Mutating a minibinder against an Aequorivita STAS/SEC14 protein

The target is a STAS/SEC14 domain-containing protein from Aequorivita, possibly a single domain of it. The site combines a helical face, bearing both hydrophobic and charged side chains, with a neighboring loop.

Target sequence: MEPNNIKLSFGTARIYGNIVEIIIDEGTVFHQGSLKELFNLFDTHFPDENFGYISNRLNDYSIDLSPALYQSFHKNLTAVAALCYSEISYKNAMFEKAFYKHKPFDAFKDYDQAIKWIKTYL

Starting binder, 87 residues: NLEEIKKELQKKAKKIVKMAENKAPVDDIEKEMIELYEYAENSGNEALYDFVENVYKFWLKIKGDPKHVYEALLYALNTLLKYIAKQ

Computed backbone of the complex, before any changes:
Amino acid sequence: MEPNNIKLSFGTARIYGNIVEIIIDEGTVFHQGSLKELFNLFDTHFPDENFGYISNRLNDYSIDLSPALYQSFHKNLTAVAALCYSEISYKNAMFEKAFYKHKPFDAFKDYDQAIKWIKTYL
Amino acid sequence: NLEEIKKELQKKAKKIVKMAENKAPVDDIEKEMIELYEYAENSGNEALYDFVENVYKFWLKIKGDPKHVYEALLYALNTLLKYIAKQ
Repeated sequence: MEPNNIKLSFGTARIYGNIVEIIIDEGTVFHQGSLKELFNLFDTHFPDENFGYISNRLNDYSIDLSPALYQSFHKNLTAVAALCYSEISYKNAMFEKAFYKHKPFDAFKDYDQAIKWIKTYL
Repeated sequence: NLEEIKKELQKKAKKIVKMAENKAPVDDIEKEMIELYEYAENSGNEALYDFVENVYKFWLKIKGDPKHVYEALLYALNTLLKYIAKQ
């Protein structure tokens, strides 16, 4: 019953198969150091394997990076799904989608749909 | 002339932020959004124009949703302001 949760300085990661799900802590400012920590996590768990990323937007947080900097993705990351729990979170994710030029990005309100979508890129 | 472009874009975007915070009529906001877009288009700076164009296209999608229009526009405009500051 207990999920394997990995603690990060800015939140929690869950890894299952070739999917990593990230929940950022409420009120966090996600910055360059957070990104470096996240990339180290990816290198540890997916050193030579493609993987998908779920941004679980359960909590509110802010980003101290421009959307263009998000396009500096990890080499083995194949797709990003934003899992949204409100209409406004969904609309904000759809704005972000316009800036993803090199990797598939989409927003979802349903966990199972996000998983199915991610698996098409694995 | 980059600094002049940045200052004018910041001025225009901040005006719209204040309007959205005060829930100004959508038609009034649209007039200011068009001025922001046209200035960026004519500025000669491709990166700033591309960003403003994405914000404007997003505006077109949200302007008909009175429940979410202000919050969604504030998200996009604040993201633009962060981008401009880094140019």

The target's helical face runs from Glu87 to Phe99, with Lys101 just beyond, and its loop runs from Ser62 to Ser66, followed by Pro67. All structures and binding effects here are computed rather than measured, and may be mistaken. Each candidate is made from and compared with the reference, the best design so far, initially the starting binder.

Candidate 1 combines D65N, A72T and A76G. Binder Asp65 forms a salt bridge with target Lys91, Ala72 grazes target Ile88 and Asn92, and Ala76 rests on target Phe95. As a result of these mutations, much predicted affinity is lost, and the reference stays. No reliable pose emerges. Losing the charge pair or loosening the helix with glycine could each contribute.

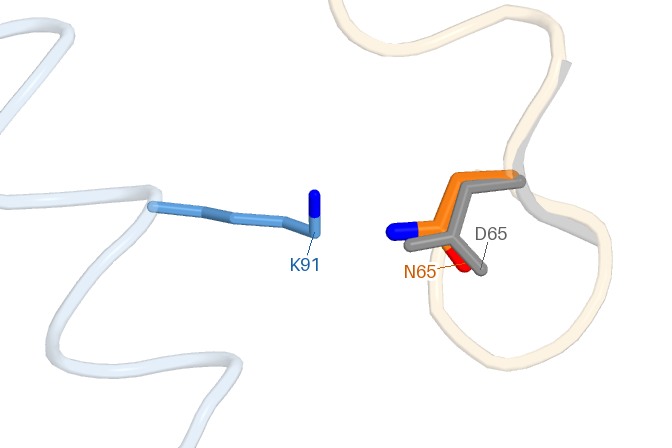
D65N overlaid on the earlier pose near target Lys91, with the old side chain gray, the new one orange and target residues blue. These views use one predicted model apiece and draw its polar contacts as dashes; only those that persist from model to model count as bonds in the text.

Candidate 2 carries A72L, enlarging the binder alanine that grazes target Ile88 and Asn92. The predicted effect is favorable for binding, and this becomes the reference. Leu72 lies against target Ile88 and Lys91, while binder His68 loses its contact with that lysine. The longer side chain probably buries more nonpolar surface.

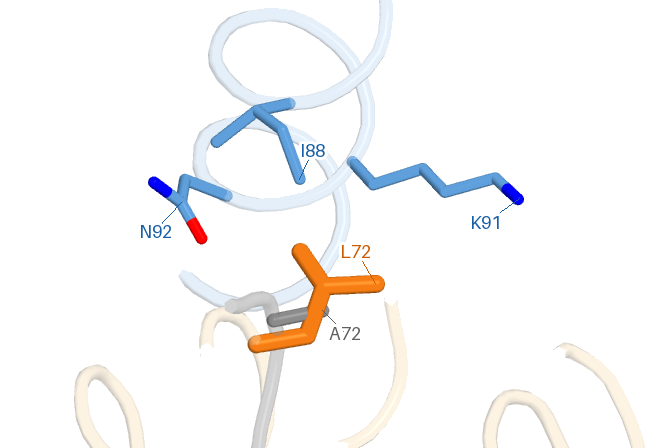
A72L with target Ile88, Lys91 and Asn92.

Candidate 3 combines N54V, D65K and K82N. Binder Asn54 contacts target Ala98 and Phe99, Asp65 pairs with target Lys91, and Lys82 hydrogen-bonds to the backbone of target Ile63. The variant is predicted to bind far less tightly than the reference and is dropped. Its placement is uncertain. Lysine facing target Lys91 would turn attraction into repulsion, though the other mutations may share the blame.

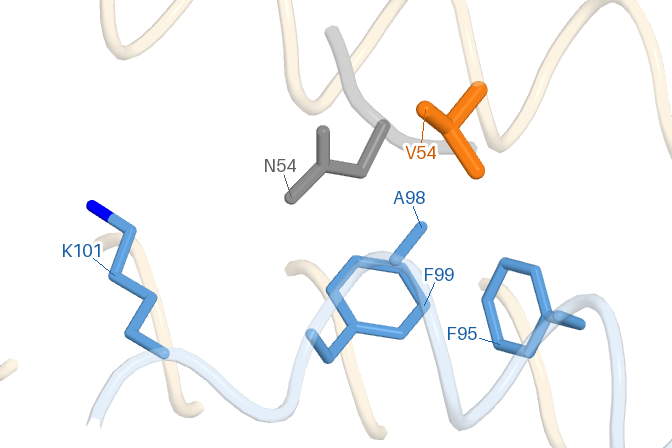
N54V with target Phe95, Ala98, Phe99 and Lys101.

Candidate 4 introduces A76P in the binder's fourth helix, where alanine rests on target Phe95. The computed binding call is a loss, so the reference holds. Pro76 still meets that ring, and binder Lys86 reaches target Asp64, but binder His68 leaves target Glu87 and the hydrogen bond to target Ile63 disappears. Proline may bend or shift the helix in a way this sequence accommodates poorly.

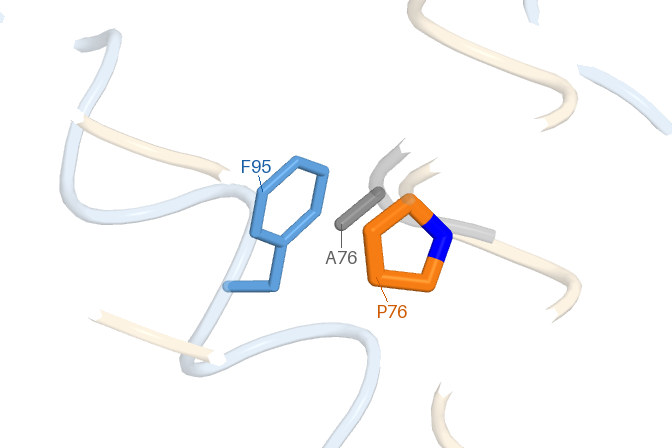
A76P with target Phe95.

Candidate 5 carries V55L in the binder's third helix, at a valine that also contacts target Phe95. As a result of V55L, predicted affinity is lost, and valine stays. Leu55 only brushes the ring, which binder Phe51 now touches. The compact, beta-branched valine seems to fit this space better.

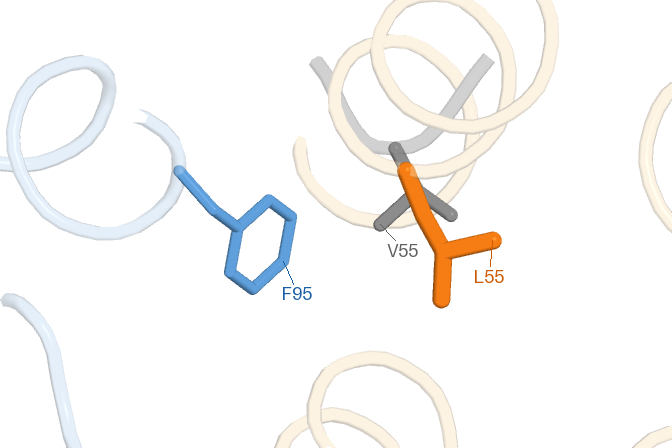
V55L with target Phe95.

Candidate 6 pairs L72A with A76P. Binder Leu72 lies against target Ile88 and Lys91, and Ala76 against target Phe95. The modelled effect is favorable, giving a new reference that differs from the start only by A76P. Binder Ala72 and His68 both contact target Lys91, and Pro76 keeps target Phe95, although the hydrogen bond to target Ile63 goes. Proline thus hurts alongside Leu72 but helps alongside Ala72. The positions are about one turn apart, so the proline-containing helix may need a small neighbor to settle against the target.

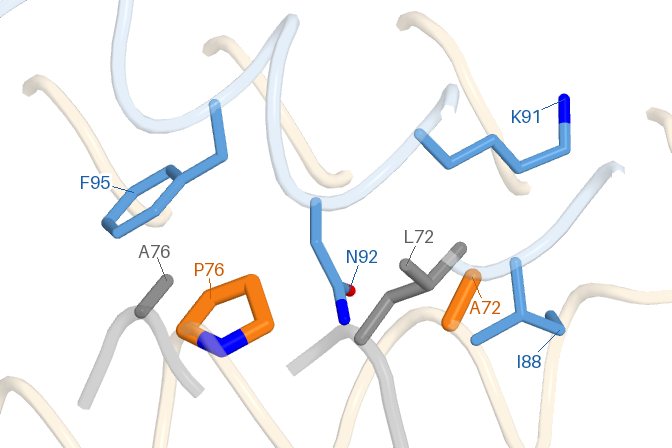
L72A and A76P with target Ile88, Lys91, Asn92 and Phe95.

Candidate 7 carries D65Y. Binder Asp65 bridges to target Lys91 while sitting near the similarly charged target Glu87. The variant is expected to bind far less tightly than the reference and is set aside. It has no dependable pose, but a bulky, neutral ring cannot replace the salt bridge, which is a likely cause.

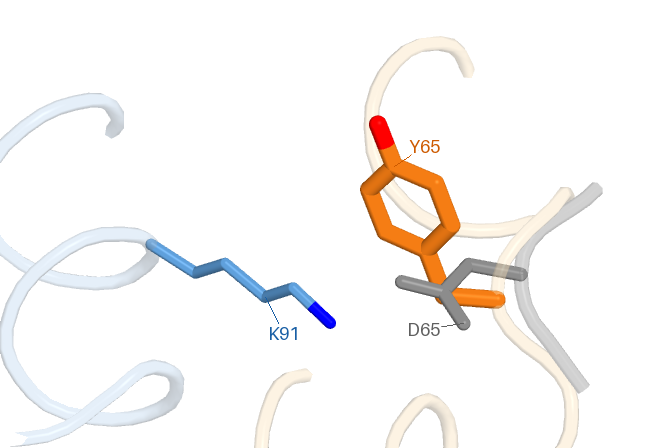
D65Y with target Lys91.

Candidate 8 makes H68Y at a binder loop histidine touching target Glu87, Ile88 and Lys91. The predicted binding call is essentially no change, and histidine stays. Tyrosine touches the same residues, suggesting that either ring can cover this patch.

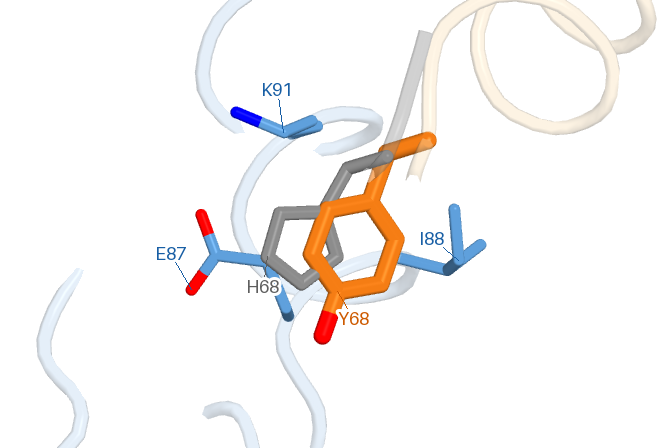
H68Y with target Glu87, Ile88 and Lys91.

Candidate 9 combines Q10E, F58M and H68Y. Binder Gln10 has no persistent target contact, Phe58 sits against target Lys91, Met94 and Phe95, and His68 covers the patch just described. As a result of these mutations, predicted affinity falls sharply, and none is kept. Met58 lacks the contact with target Met94, Tyr68 preserves its partners, and binder Tyr75 gains target Leu65. Since H68Y alone is neutral and Glu10 stays off the interface, loss of the phenyl ring is the likeliest cause.

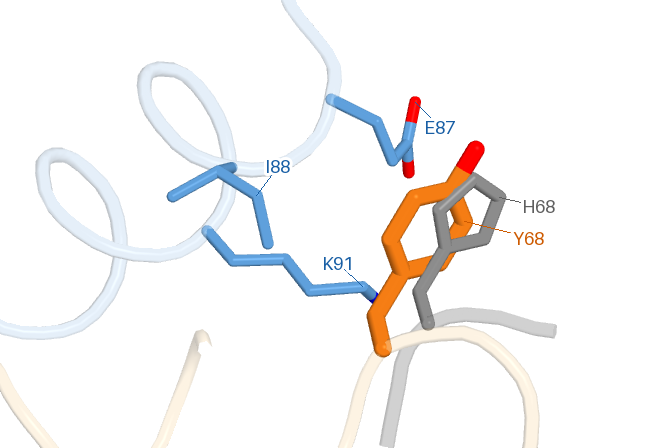
H68Y, one of this candidate's mutations, with target Glu87, Ile88 and Lys91.

Candidate 10 pairs E71M with T79Q. Binder Glu71 leans on target Ile88, and Thr79 on target Leu65 and Phe95. The computed effect is roughly neutral for binding, leaving the reference in place. Met71 keeps target Ile88. Gln79 retains target Leu65 and gives up Phe95, while hydrogen-bonding to the target backbone at Ile63 and Leu65. Those bonds may only repay the lost packing and the cost of removing water from an amide.

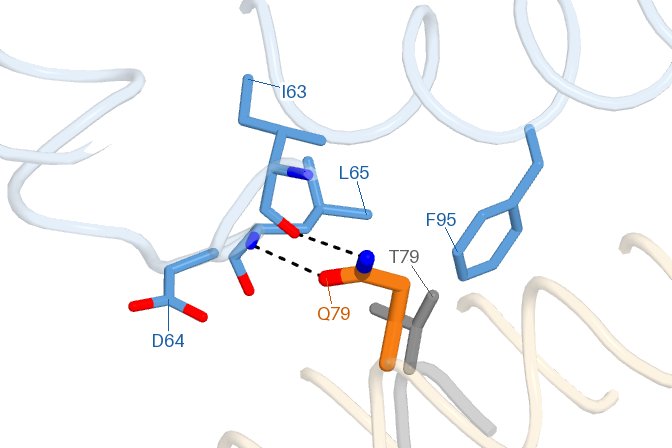
T79Q with target Ile63, Asp64, Leu65 and Phe95.

Candidate 11 combines N54K, K82R and Y83F. Binder Asn54 contacts target Ala98 and Phe99, while Lys82 and Tyr83 only skim target Ser62 and Leu65, respectively. The variant is predicted to bind more tightly than the reference, and all three mutations carry forward. Lys54 keeps both contacts despite the nearby positive charge of target Lys101, and Arg82 lightly touches target Ser62 and Ile63. Phe83 settles onto target Ser66 and Pro67, and binder Tyr75 gains target Ser62. Removing the hydroxyl may let the ring sit better against proline, but no mutation can be credited separately.

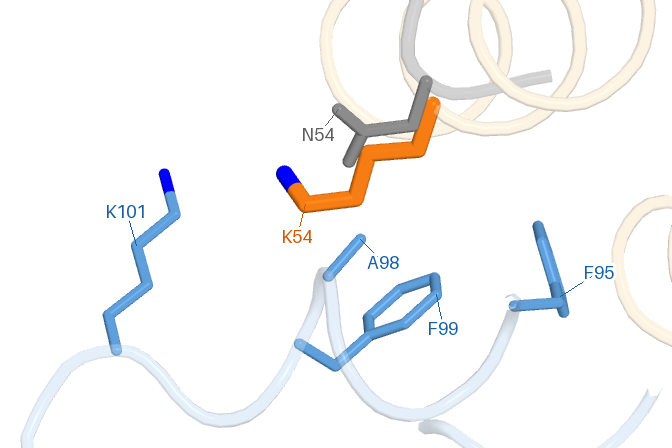
N54K with target Phe95, Ala98, Phe99 and Lys101.

Candidate 12 combines K54L, F58N and R82T. Binder Lys54 lies along target Ala98 and Phe99, Phe58 spans target Lys91, Met94 and Phe95, and Arg82 skims the target loop. The modelled binding call is a loss, and the reference stands. Leu54 keeps its packing partners, Thr82 grazes target Leu65, and Asn58 retains only target Phe95. Binder Phe51 shifts from target Leu65 to Phe95. A small polar residue probably cannot cover what Phe58 does, though the other mutations may also matter.

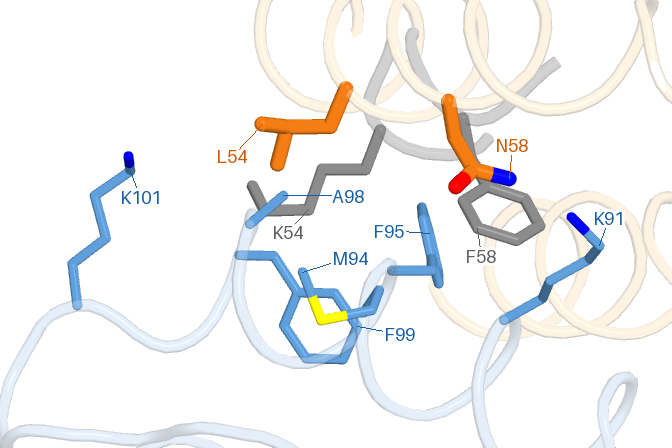
K54L and F58N with target Lys91, Met94, Phe95, Ala98, Phe99 and Lys101.

Candidate 13 carries F51K, at a binder ring that contacts target Leu65 and Phe99. As a result of F51K, a great deal of predicted affinity is lost, and phenylalanine stays. The variant cannot be placed with confidence. Lysine presumably removes aromatic packing and puts a charge where it is costly to bury.

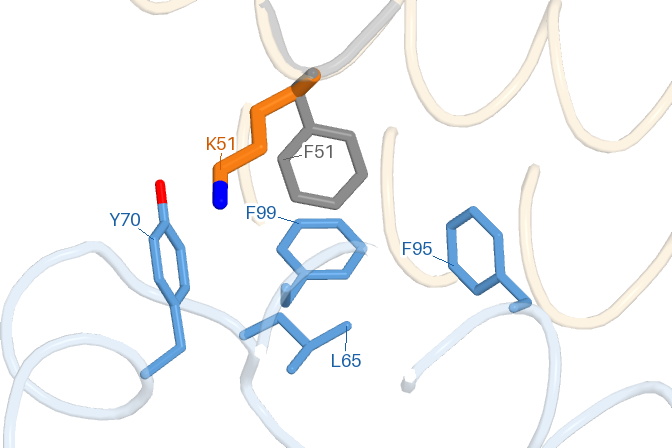
F51K overlaid on the earlier pose, with target Leu65, Tyr70, Phe95 and Phe99.

Candidate 14 pairs E41K with K54L. Binder Glu41 makes no lasting target contact, and Lys54 lies along target Ala98 and Phe99. The predicted effect is unfavorable, so neither is kept. Leu54 holds only target Phe99, although binder Arg82 gains a hydrogen bond to the backbone of target Ile63. Lysine's long, flexible chain may suit this edge better than branched leucine, but an effect of the charge reversal at binder position 41 cannot be excluded.

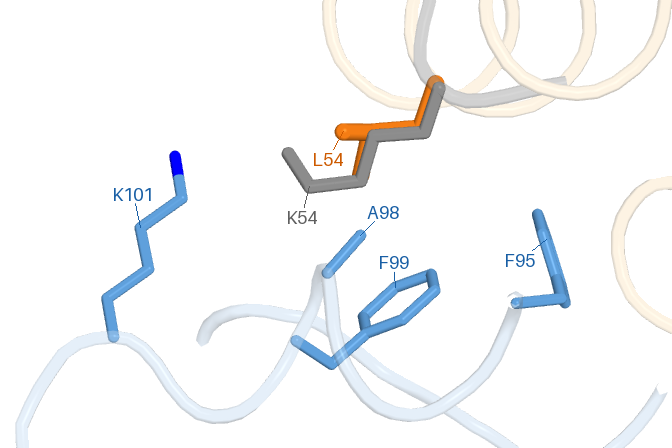
K54L with target Phe95, Ala98, Phe99 and Lys101.

Candidate 15 pairs D50E with H68Y. Binder Asp50 has no stable target partner, and His68 touches target Glu87, Ile88 and Lys91. The variant is expected to bind about as tightly as the reference, which is retained. Glu50 remains unengaged and Tyr68 covers the same patch, as fits two conservative changes. Binder Asp65 moves away from target Glu87 and binder Tyr75 from target Ser62, with no evident net effect.

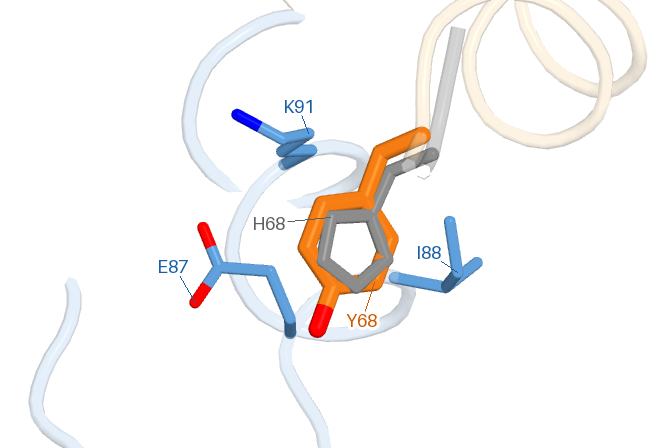
H68Y beside target Glu87, Ile88 and Lys91.

Candidate 16 makes F58L, at the binder ring spanning target Lys91, Met94 and Phe95. The computed binding call is a large loss, and the mutation is dropped. Leu58 reaches only target Phe95. This single change suggests that hydrophobicity is not enough here, and that the ring's reach and flat face matter.

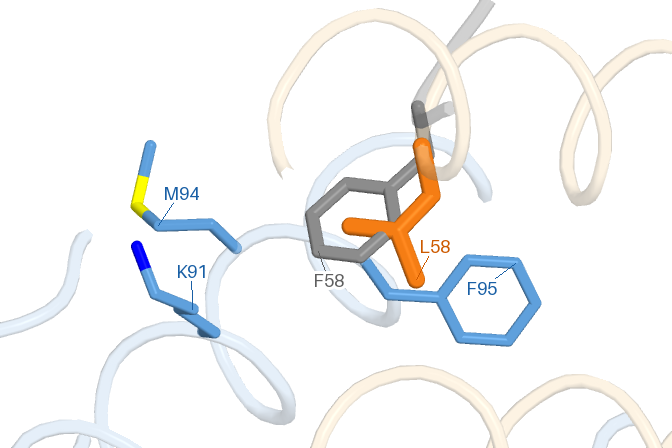
F58L with target Lys91, Met94 and Phe95.

Candidate 17 combines K54L, V55L and H68P. Binder Lys54 contacts target Ala98 and Phe99, Val55 meets target Phe95, and His68 covers target Glu87, Ile88 and Lys91. As a result of these mutations, modelled affinity drops steeply, and the reference stays. Leu54 keeps only target Phe99, while Leu55 and Pro68 scarcely reach target Phe95 and Lys91, respectively. Thinner packing along the whole helical face probably adds up.

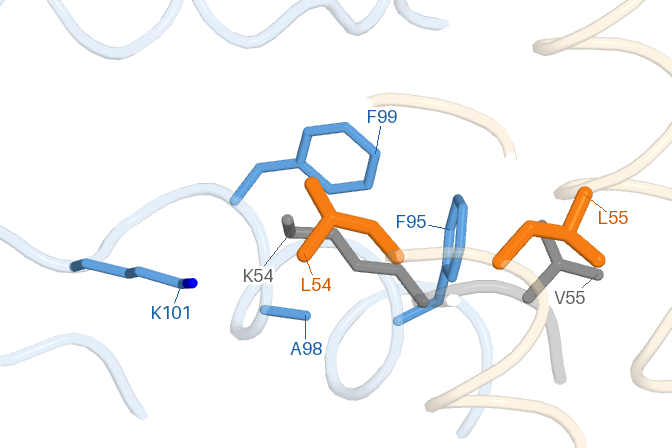
K54L and V55L with target Phe95, Ala98, Phe99 and Lys101.

Candidate 18 combines V55W, R82F and K86Q. Binder Val55 meets target Phe95, Arg82 skims target Ser62 and Ile63, and Lys86 lies against target Asp64 in a salt bridge. The predicted effect is strongly unfavorable, and the candidate is discarded. No trustworthy pose is available to explain it. Crowding by tryptophan and loss of the charge pair are both plausible.

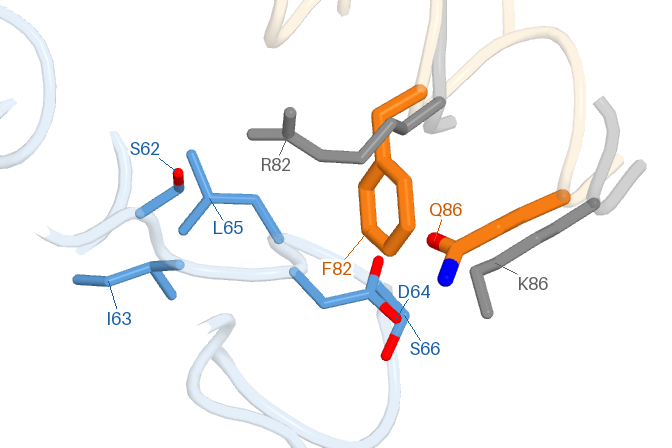
R82F and K86Q with the target loop from Ser62 to Ser66.

Candidate 19 pairs D65E with F83W. Binder Asp65 bridges to target Lys91 near Glu87, and Phe83 rests on target Ser66 and Pro67. The variant is predicted to bind less tightly than the reference and is not kept. Both larger side chains retain the same partners, and only the contact between binder Tyr75 and target Ser62 goes. Candidate 15 loses that too without penalty, so the contacts do not explain this result.

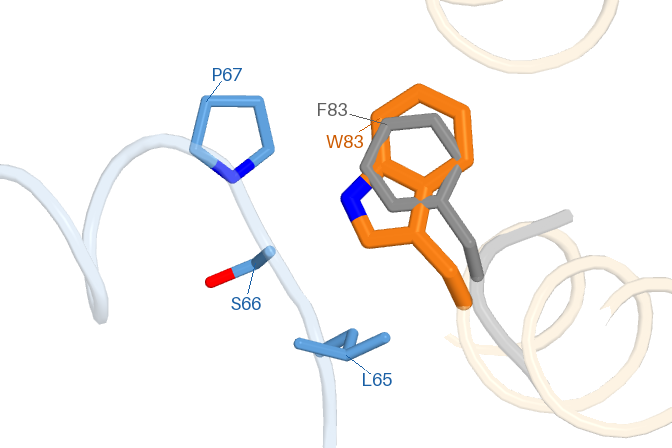
F83W with target Leu65, Ser66 and Pro67.

The best design overall is candidate 11, carrying N54K, A76P, K82R and Y83F. It is predicted to bind far better than the start, and its interface is modelled with confidence.

Final sequence: NLEEIKKELQKKAKKIVKMAENKAPVDDIEKEMIELYEYAENSGNEALYDFVEKVYKFWLKIKGDPKHVYEALLYPLNTLLRFIAKQ

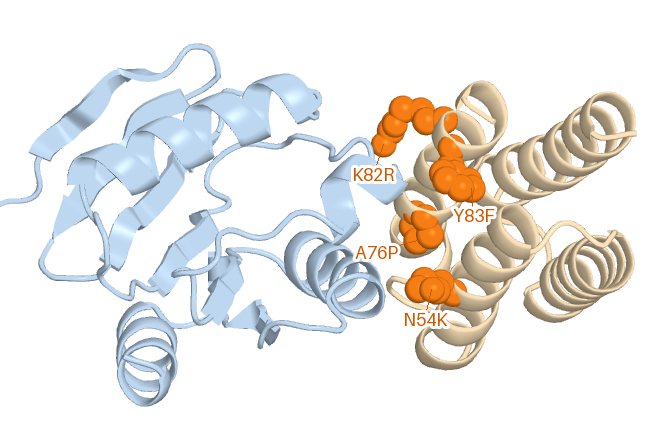
The final complex, with the target pale blue, the binder pale orange and side chains that differ from the start as orange spheres.

The predictions favor a closely fitted hydrophobic surface around target Phe95 and Phe99. On the binder, that means phenylalanine at 51 to span target Leu65 and Phe99, compact valine at 55, and phenylalanine at 58 to cover target Lys91, Met94 and Phe95. Binder Pro76 is favored with alanine at 72, though not with leucine. Binder Tyr75 also contacts target Phe95 and hydrogen-bonds to target Glu96, but its importance is untested.

Around this center, the favored design has salt bridges from binder Asp65 to target Lys91 and from binder Lys86 to target Asp64, the former being better supported. Binder Lys54, Arg82 and Phe83 are favored as a set. Binder position 68 accepts histidine or tyrosine, and positions 71 and 79 together tolerate methionine and glutamine. The predictions argue against a charge at binder position 51, extra bulk at 55, a nonaromatic residue at 58 and removal of the negative charge at 65.